Scientist: What is the target, and where does the binder sit?

Colleague: It is the UPF0434 protein P24_03271 from Rhodospirillales, possibly a single domain of it. The binder is a nanobody modelled against a site of loops and helical segments, which combines aliphatic side chains with charged ones. All structures here are computed, and every verdict on binding comes from a prediction, not a measurement.

Scientist: The target sequence is: MQVTEQEAGQGKATGRDGATGSVDPKLLEILVCPLTKGPLRYDAERQELISDQARLAYPIRDGIPIMLVDEARQLDDSELKRR

The starting nanobody is: EVQLVESGGGLVQPGRSLTLSCAASGFTGRVILQGWYRQAPGKQRELVAAIIDVQIAYIDSVRGRFTISRDNAKNSIYLQMNSLRPEDTALYYCARFERDYVTGEYDRYWGQGTQVTVSS

Predicted structure:
């Protein structure tokens, strides 16, 4: 008998849920960049919500947008030069 | 030990209101999401309402009828459900997503669920 699954789970371990693996389209419509309050672009291939104004890409993990600036990827120079 | 304790479910007639509460304790990670999901018989669990940082999201079928709120001093979230309909019948789960400061991993926590039944 092993103990590898002894994580914090008294409030219930994660079971199956319908949100795992895909972002709810409603979230895409109403979320804004926490820094600029501006619009976000959804990048399905990278699973990111991109704020061109803030030059940040917010990750999406298991269908949940991680709208935290310090978790965001900085856009690189090729992404910033879109004229 | 982490805990999410839901309360406020029940059997009500259509058009009535309920307030769901979820008290959290023991959590030490960085909060990513706090919210409510529901699962009706024969259906998958679906998002109902969520607070993601300071932004609030609702699915279309509850917009205008349900209101999610948060009281950080009580480490609790609430779901005010007005104008309840039979299709709102489901087991409602409190959800809390965190990033673990030690491991950097994203952990998902669910309560046991509180039943809401809307029936004439």
């Amino acid at each position: 008998m092993q103990v590898t699954e002894q994580e914090a789970g008294q409030g219930k371990a994660t079971g199956r849920d319908g949100a795992t693996g895909s972002v709810d389209p409603k979230l895409l419509e109403i979320l804004v960049c926490p820094l600029t309050k501006g619009p976000l672009r959804y990048d399905a291939e990278r699973q990111e919500l991109i704020s061109d104004q803030a030059r940040l890409a917010y990750p999406i993990r298991d269908g949940i947008p991680i709208m935290l600036v310090d978790e965001a990827r900085q856009l690189d120079d090729s992404e910033l030069k879109r004229r | 030990e982490v805990q999410l304790v839901e309360s406020g479910g029940g059997l009500v007639q259509p058009g009535r209101s309920l307030t769901l509460s979820c008290a959290a304790s023991g959590f030490t990670g960085r909060v990513i999401l706090q919210g409510w999901y529901r699962q009706a018989p024969g259906k998958q669990r679906e998002l109902v309402a969520a607070i993601i940082d300071v932004q609030i999201a609702y699915i279309d079928s509850v917009r205008g009828r349900f209101t999610i709120s948060r009281d950080n001093a009580k480490n609790s979230i609430y779901l005010q459900m007005n104008s309840l309909r039979p299709e709102d019948t489901a087991l409602y789960y409190c959800a809390r997503f965190e990033r673990d400061y030690v491991t950097g991993e994203y952990d998902r926590y669910w309560g046991q669920g509180t039943q809401v039944t809307v029936s004439s």

Numbering runs sequentially along each chain, with no antibody scheme. What does the nanobody mutant D53Y+Y106E do?

Colleague: D53 in CDR2 only grazes target P34 and M67. Y106 in CDR3 lies against target R61 and I66 and hydrogen-bonds to E71. Predicted affinity decreases, and the mutant has no reliable placement on the target. Glutamate may repel E71 while giving up the ring's packing, though either mutation could be responsible.

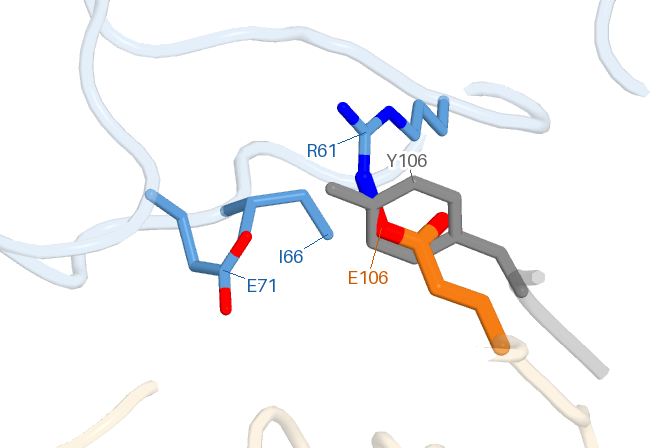
Y106E near target R61, I66 and E71, with the old side chain gray, the new one orange and target residues blue. The close-ups each come from a single predicted structure, whose polar contacts are dashed; the text goes by what most predictions agree on, which may be fewer bonds.

Scientist: What about F97T+R108Q?

Colleague: Both are in CDR3, where F97 rests on target I64 and R108 forms a salt bridge with target D17. The calculation disfavors the pair and leaves its binding mode uncertain. Losing an aromatic ring and a charge pair together is a plausible cause, but their shares cannot be separated.

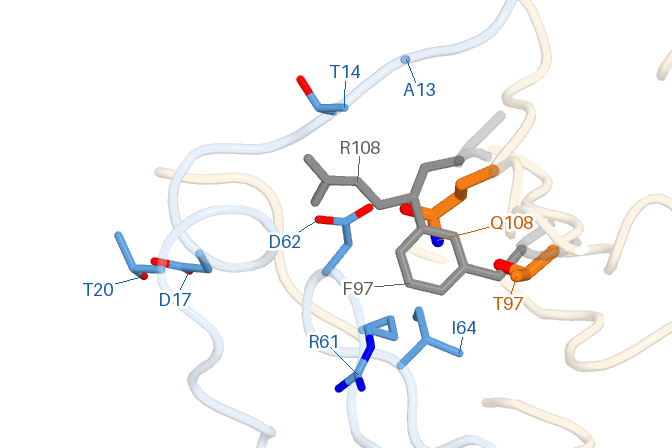
F97T and R108Q, with target residues including D17, R61, D62 and I64.

Scientist: How does Q55S+R99Y fare?

Colleague: Q55 in CDR2 contacts target L31 and V32 and hydrogen-bonds to the V32 backbone. R99 in CDR3 makes a salt bridge with target E71. This mutant is disfavored by the calculation, and no dependable complex emerges. Serine may be too short to reach that backbone, and tyrosine cannot supply the positive charge.

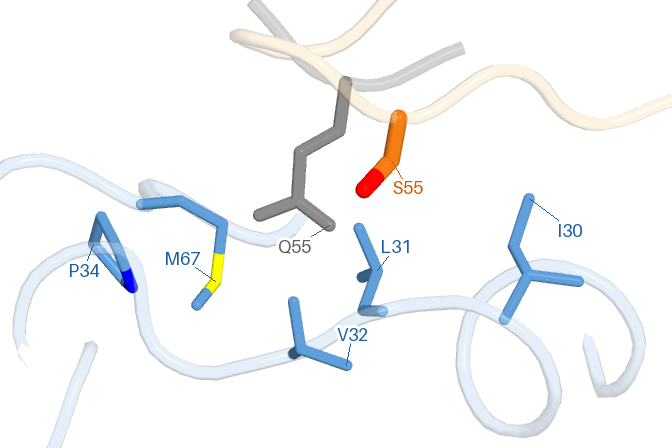
Q55S beside target I30, L31, V32, P34 and M67.

Scientist: And L33D+R99N?

Colleague: L33 in CDR1 touches target I64, while R99 pairs with target E71. Predicted affinity falls. There is no trustworthy geometry to inspect, but neutral asparagine cannot keep the salt bridge, and a short, charged aspartate may be a poor neighbor for isoleucine.

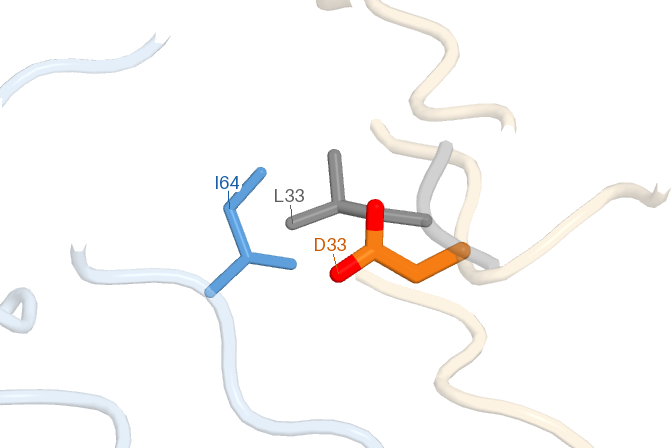
L33D next to target I64.

Scientist: What happens with F97L+R99S?

Colleague: These replace the ring on target I64 and the arginine paired with target E71. The calculation disfavors the mutant and cannot place it with confidence. Tyrosine, asparagine and serine all remove the charge at 99, which suggests that it matters, although each comes with a second mutation.

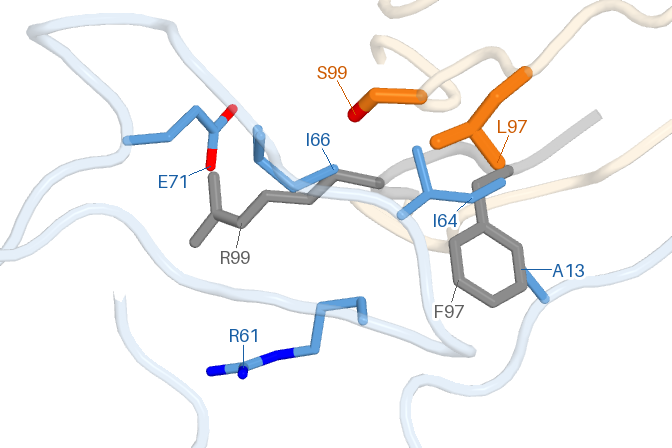
F97L and R99S, with target residues including R61, I64, I66 and E71.

Scientist: What does A57K do alone?

Colleague: A57 in CDR2 sits against I30 on a target helix. Predicted affinity decreases, and the pose is unresolved. A long, charged lysine probably fits badly among the aliphatic side chains there.

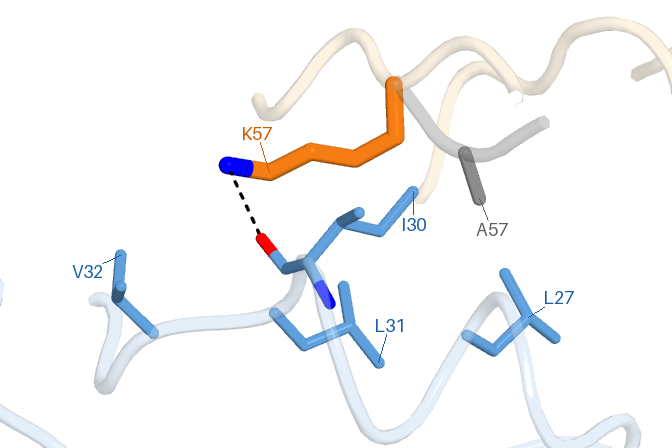
A57K near target L27, I30, L31 and V32.

Scientist: And Y106R?

Colleague: This replaces the tyrosine that contacts target R61 and I66 and hydrogen-bonds to E71. It is disfavored by the calculation, so the starting design remains the parent sequence, on which mutants are built. No clear pose emerges. Arginine could in principle pair with E71, but it may repel R61 and cover I66 less well than a ring.

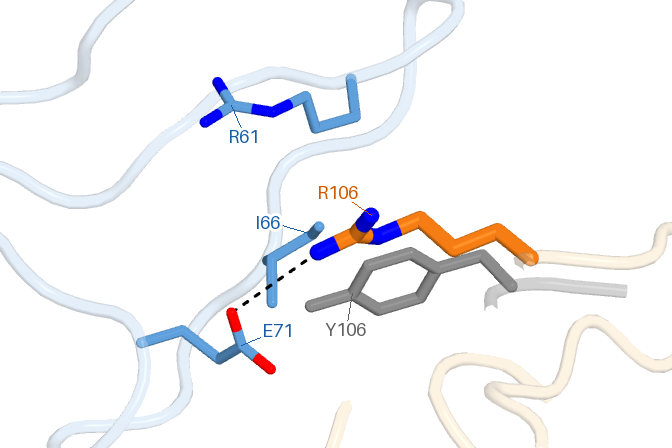
Y106R beside target R61, I66 and E71.

Scientist: How about F97Y?

Colleague: The phenylalanine on target I64 acquires a hydroxyl. Predicted affinity increases, and this mutant becomes the parent sequence. Y97 hydrogen-bonds to target D62 and the R61 backbone, and lies against both residues as well as I64 and I66. The pose shifts, and binder R30 gains a salt bridge to target E71. Keeping the ring while reaching polar groups may help, as may the repositioning.

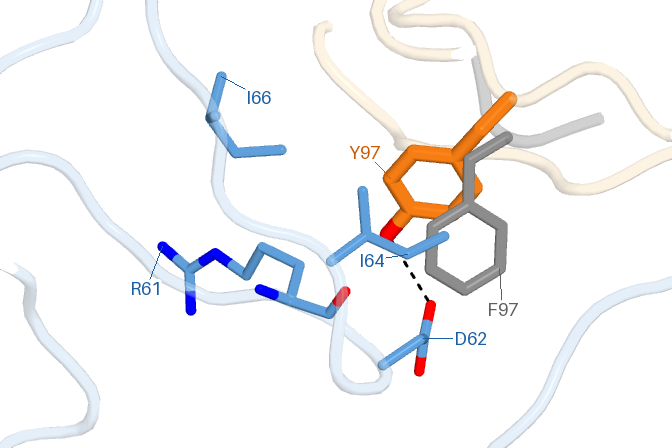
F97Y among target R61, D62, I64 and I66.

Scientist: With Y97 in place, what does L33E+A57V do?

Colleague: L33 touches target I64, and A57 touches target I30. The calculation strongly favors this mutant, and both mutations enter the parent sequence. The pose shifts again. E33 still contacts I64, while V57 spans target K26, L27, I30 and L31. A compact, branched valine plausibly fills space that alanine leaves open on the helix. Neither mutation appears alone, however, so the credit belongs to the pair.

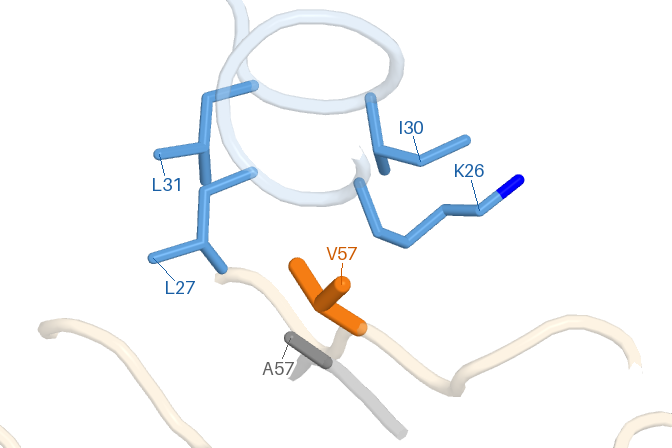
A57V against target K26, L27, I30 and L31.

Scientist: What about I52Y?

Colleague: I52 in CDR2 meets target L27, L31 and M67. Predicted affinity is essentially unchanged, and the parent sequence keeps isoleucine. Tyrosine retains those contacts and adds target P65, but binder L47 loses target D24 and binder V57 loses target K26. The gain and losses may cancel.

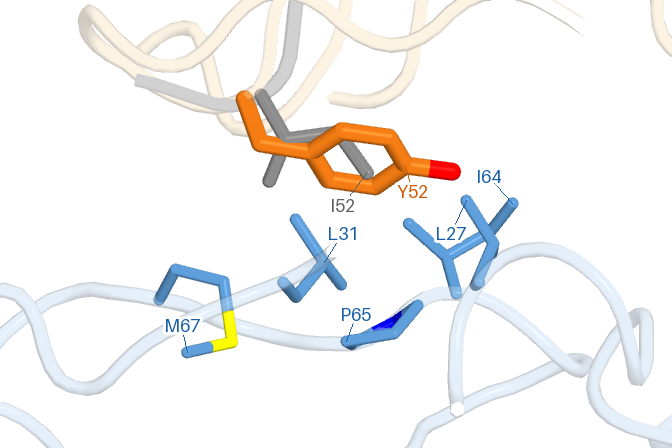
I52Y with target L27, L31, I64, P65 and M67.

Scientist: How does E33V+Y106L come out?

Colleague: E33 rests on target I64, and Y106 still engages target R61, I66 and E71. Predicted affinity decreases sharply, with no credible placement of the binder. Leucine lacks both the flat ring and the hydroxyl that bonds to E71. That explanation agrees with the other replacements of Y106, though losing E33 may also count.

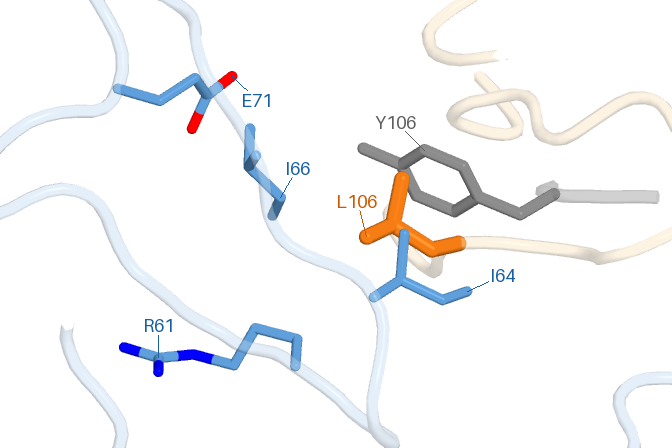
Y106L near target R61, I64, I66 and E71.

Scientist: And Q55P?

Colleague: Q55 lies along target L31 and V32, with its hydrogen bond to the V32 backbone. The mutation is heavily disfavored by the calculation, and the bound arrangement becomes uncertain. Proline cannot donate a hydrogen bond, and its rigid backbone may distort CDR2. Together with the serine mutant, this suggests that glutamine's polar reach is useful.

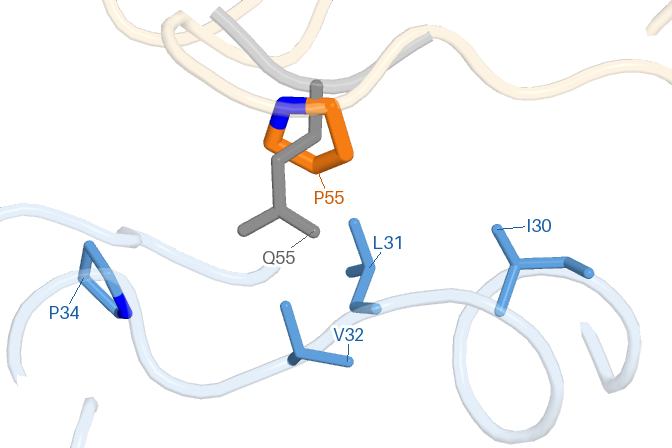
Q55P laid onto the earlier design's pose, beside target I30, L31, V32 and P34.

Scientist: What does D53L do?

Colleague: In the current parent sequence, D53 contacts target L68. Predicted affinity decreases. Leucine reaches both M67 and L68, and binder I32 also picks up L68, but binder R30 loses its salt bridge to target E71 and V57 loses target L31. The extra hydrophobic contact apparently fails to repay those losses elsewhere.

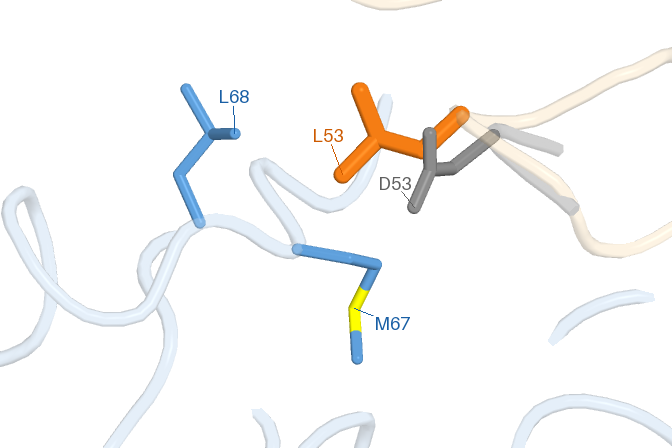
D53L beside target M67 and L68.

Scientist: What about I52V+R99K?

Colleague: I52 touches target L27, L31 and M67, and R99 forms the salt bridge with target E71. The pair is favored by the calculation and joins the parent sequence. V52 keeps L31 and M67 but gives up L27, while K99 preserves the salt bridge. Each position keeps its chemical character with a smaller side chain. The contacts do not explain the gain or show which mutation supplies it.

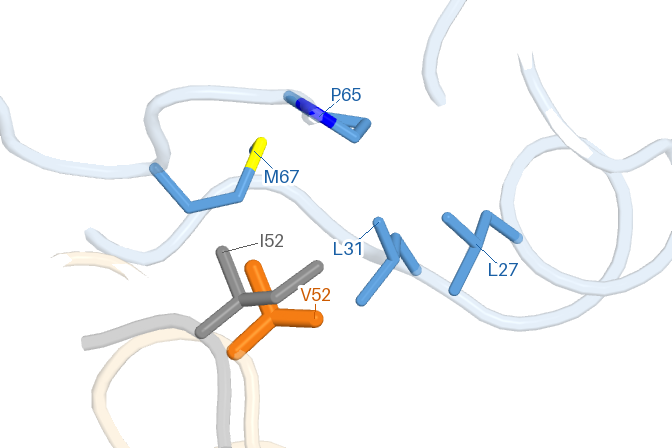
I52V with target L27, L31, P65 and M67.

Scientist: How does V57W fare on that background?

Colleague: V57 sits against target K26, L27, I30 and L31. Predicted affinity drops steeply. Tryptophan keeps all of these but K26. Binder D60 gains packing against K26 and binder R63 no longer brings a like charge near it, yet L47 loses target D24 and V52 loses target L31. The bulky ring probably disturbs how its neighbors seat on the target.

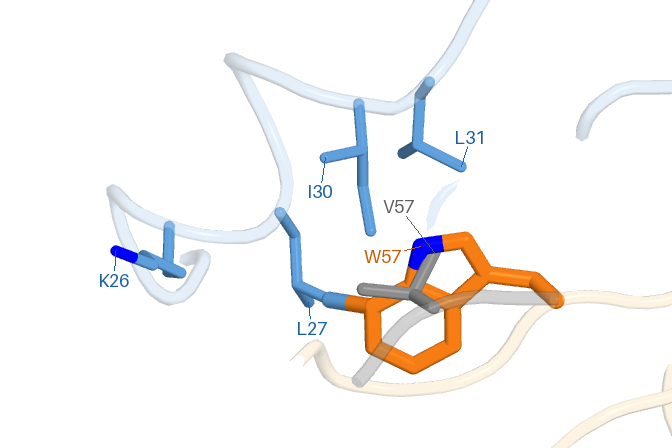
V57W against target K26, L27, I30 and L31.

Scientist: And Y97F+D107G?

Colleague: Y97 hydrogen-bonds to target D62 and the R61 backbone and contacts I64, while D107 in CDR3 only brushes target K12. The calculation finds little difference, so the parent sequence stays. F97 loses the hydrogen bonds but lies against R61, D62, I64 and I66, and G107 has no persistent target contact. Despite the earlier gain from F97Y, the hydroxyl may be dispensable in this background, or glycine may offset its loss.

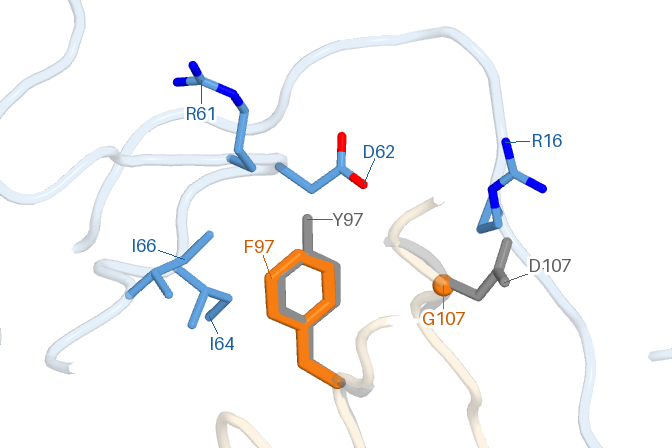
Y97F and D107G, with the old binder laid onto the new pose, near target R16, R61, D62, I64 and I66.

Scientist: What does I32V do?

Colleague: I32 in CDR1 leans on target I66. Predicted affinity holds about level, and the mutation is not carried forward. Valine keeps that contact, and binder Y97 gains one with I66, so isoleucine's extra carbon seems unnecessary.

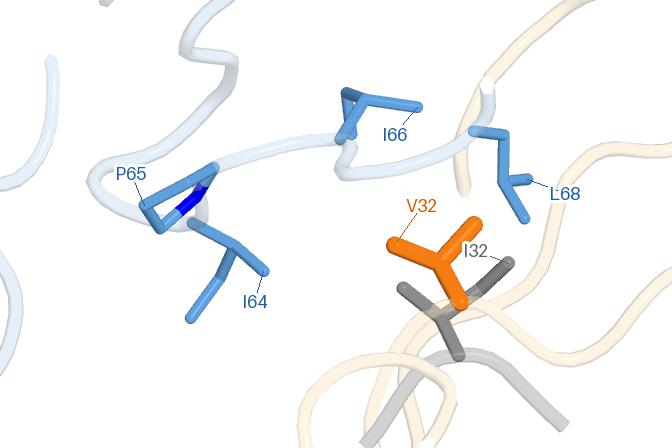
I32V near target I64, P65, I66 and L68.

Scientist: And R30H+I32V?

Colleague: I32 contacts target I66, while R30 in CDR1 lies on target L68 and forms salt bridges with D70 and E71. The calculation disfavors this mutant. H30 loses both bridges and only skims L68, while V32 and Y97 behave as they do with I32V alone. Since that mutation is roughly neutral, the likely cause is losing arginine's charge and reach.

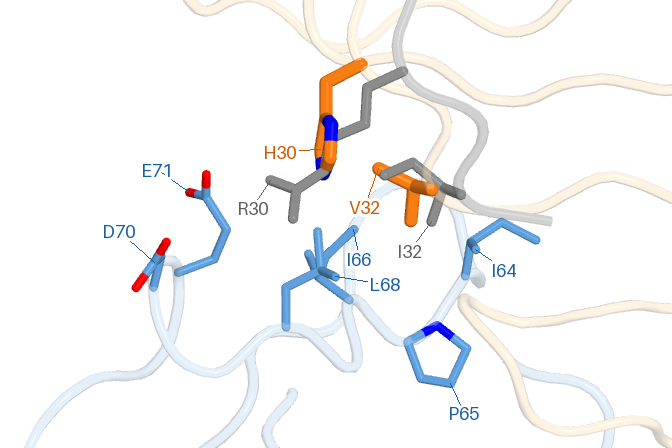
R30H and I32V, with target residues including I66, L68, D70 and E71.

Scientist: Which design comes out best overall?

Colleague: The one carrying L33E+I52V+A57V+F97Y+R99K, whose predicted affinity is far above that of the start and whose interface is modelled with confidence.

Its sequence is: EVQLVESGGGLVQPGRSLTLSCAASGFTGRVIEQGWYRQAPGKQRELVAAIVDVQIVYIDSVRGRFTISRDNAKNSIYLQMNSLRPEDTALYYCARYEKDYVTGEYDRYWGQGTQVTVSS

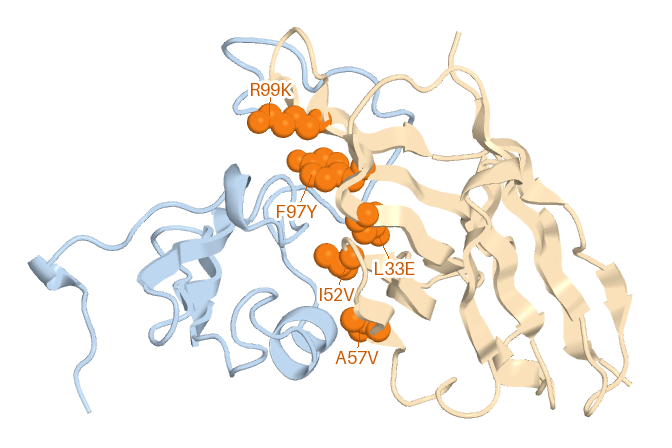
The whole final complex, with the target pale blue, the binder pale orange and side chains that differ from the start as orange spheres.

Scientist: So what does this target want from a binder?

Colleague: On the target's hydrophobic patch of L27, I30, L31 and M67, the predictions favor a design with compact valines at binder positions 57 and 52. Position 52 also tolerates tyrosine, whereas lysine and tryptophan are disfavored at 57. Nearby, they favor glutamine at 55, which reaches the target's V32 backbone.

Along the target loop from R61 to I66, they favor aromatic rings at binder 97 and 106. Tyrosine is preferred at 106 over every replacement tried, while the case for the hydroxyl at 97 is mixed. Isoleucine or valine serves at 32, and E33 is supported only in company with V57. Opposite the target's acidic D70 and E71, they favor long, positive side chains: arginine at 30, and lysine or arginine at 99.

The predictions argue against removing those charges, putting proline at 55, or adding hydrophobic bulk, as with leucine at 53 or tryptophan at 57, at the expense of neighboring contacts.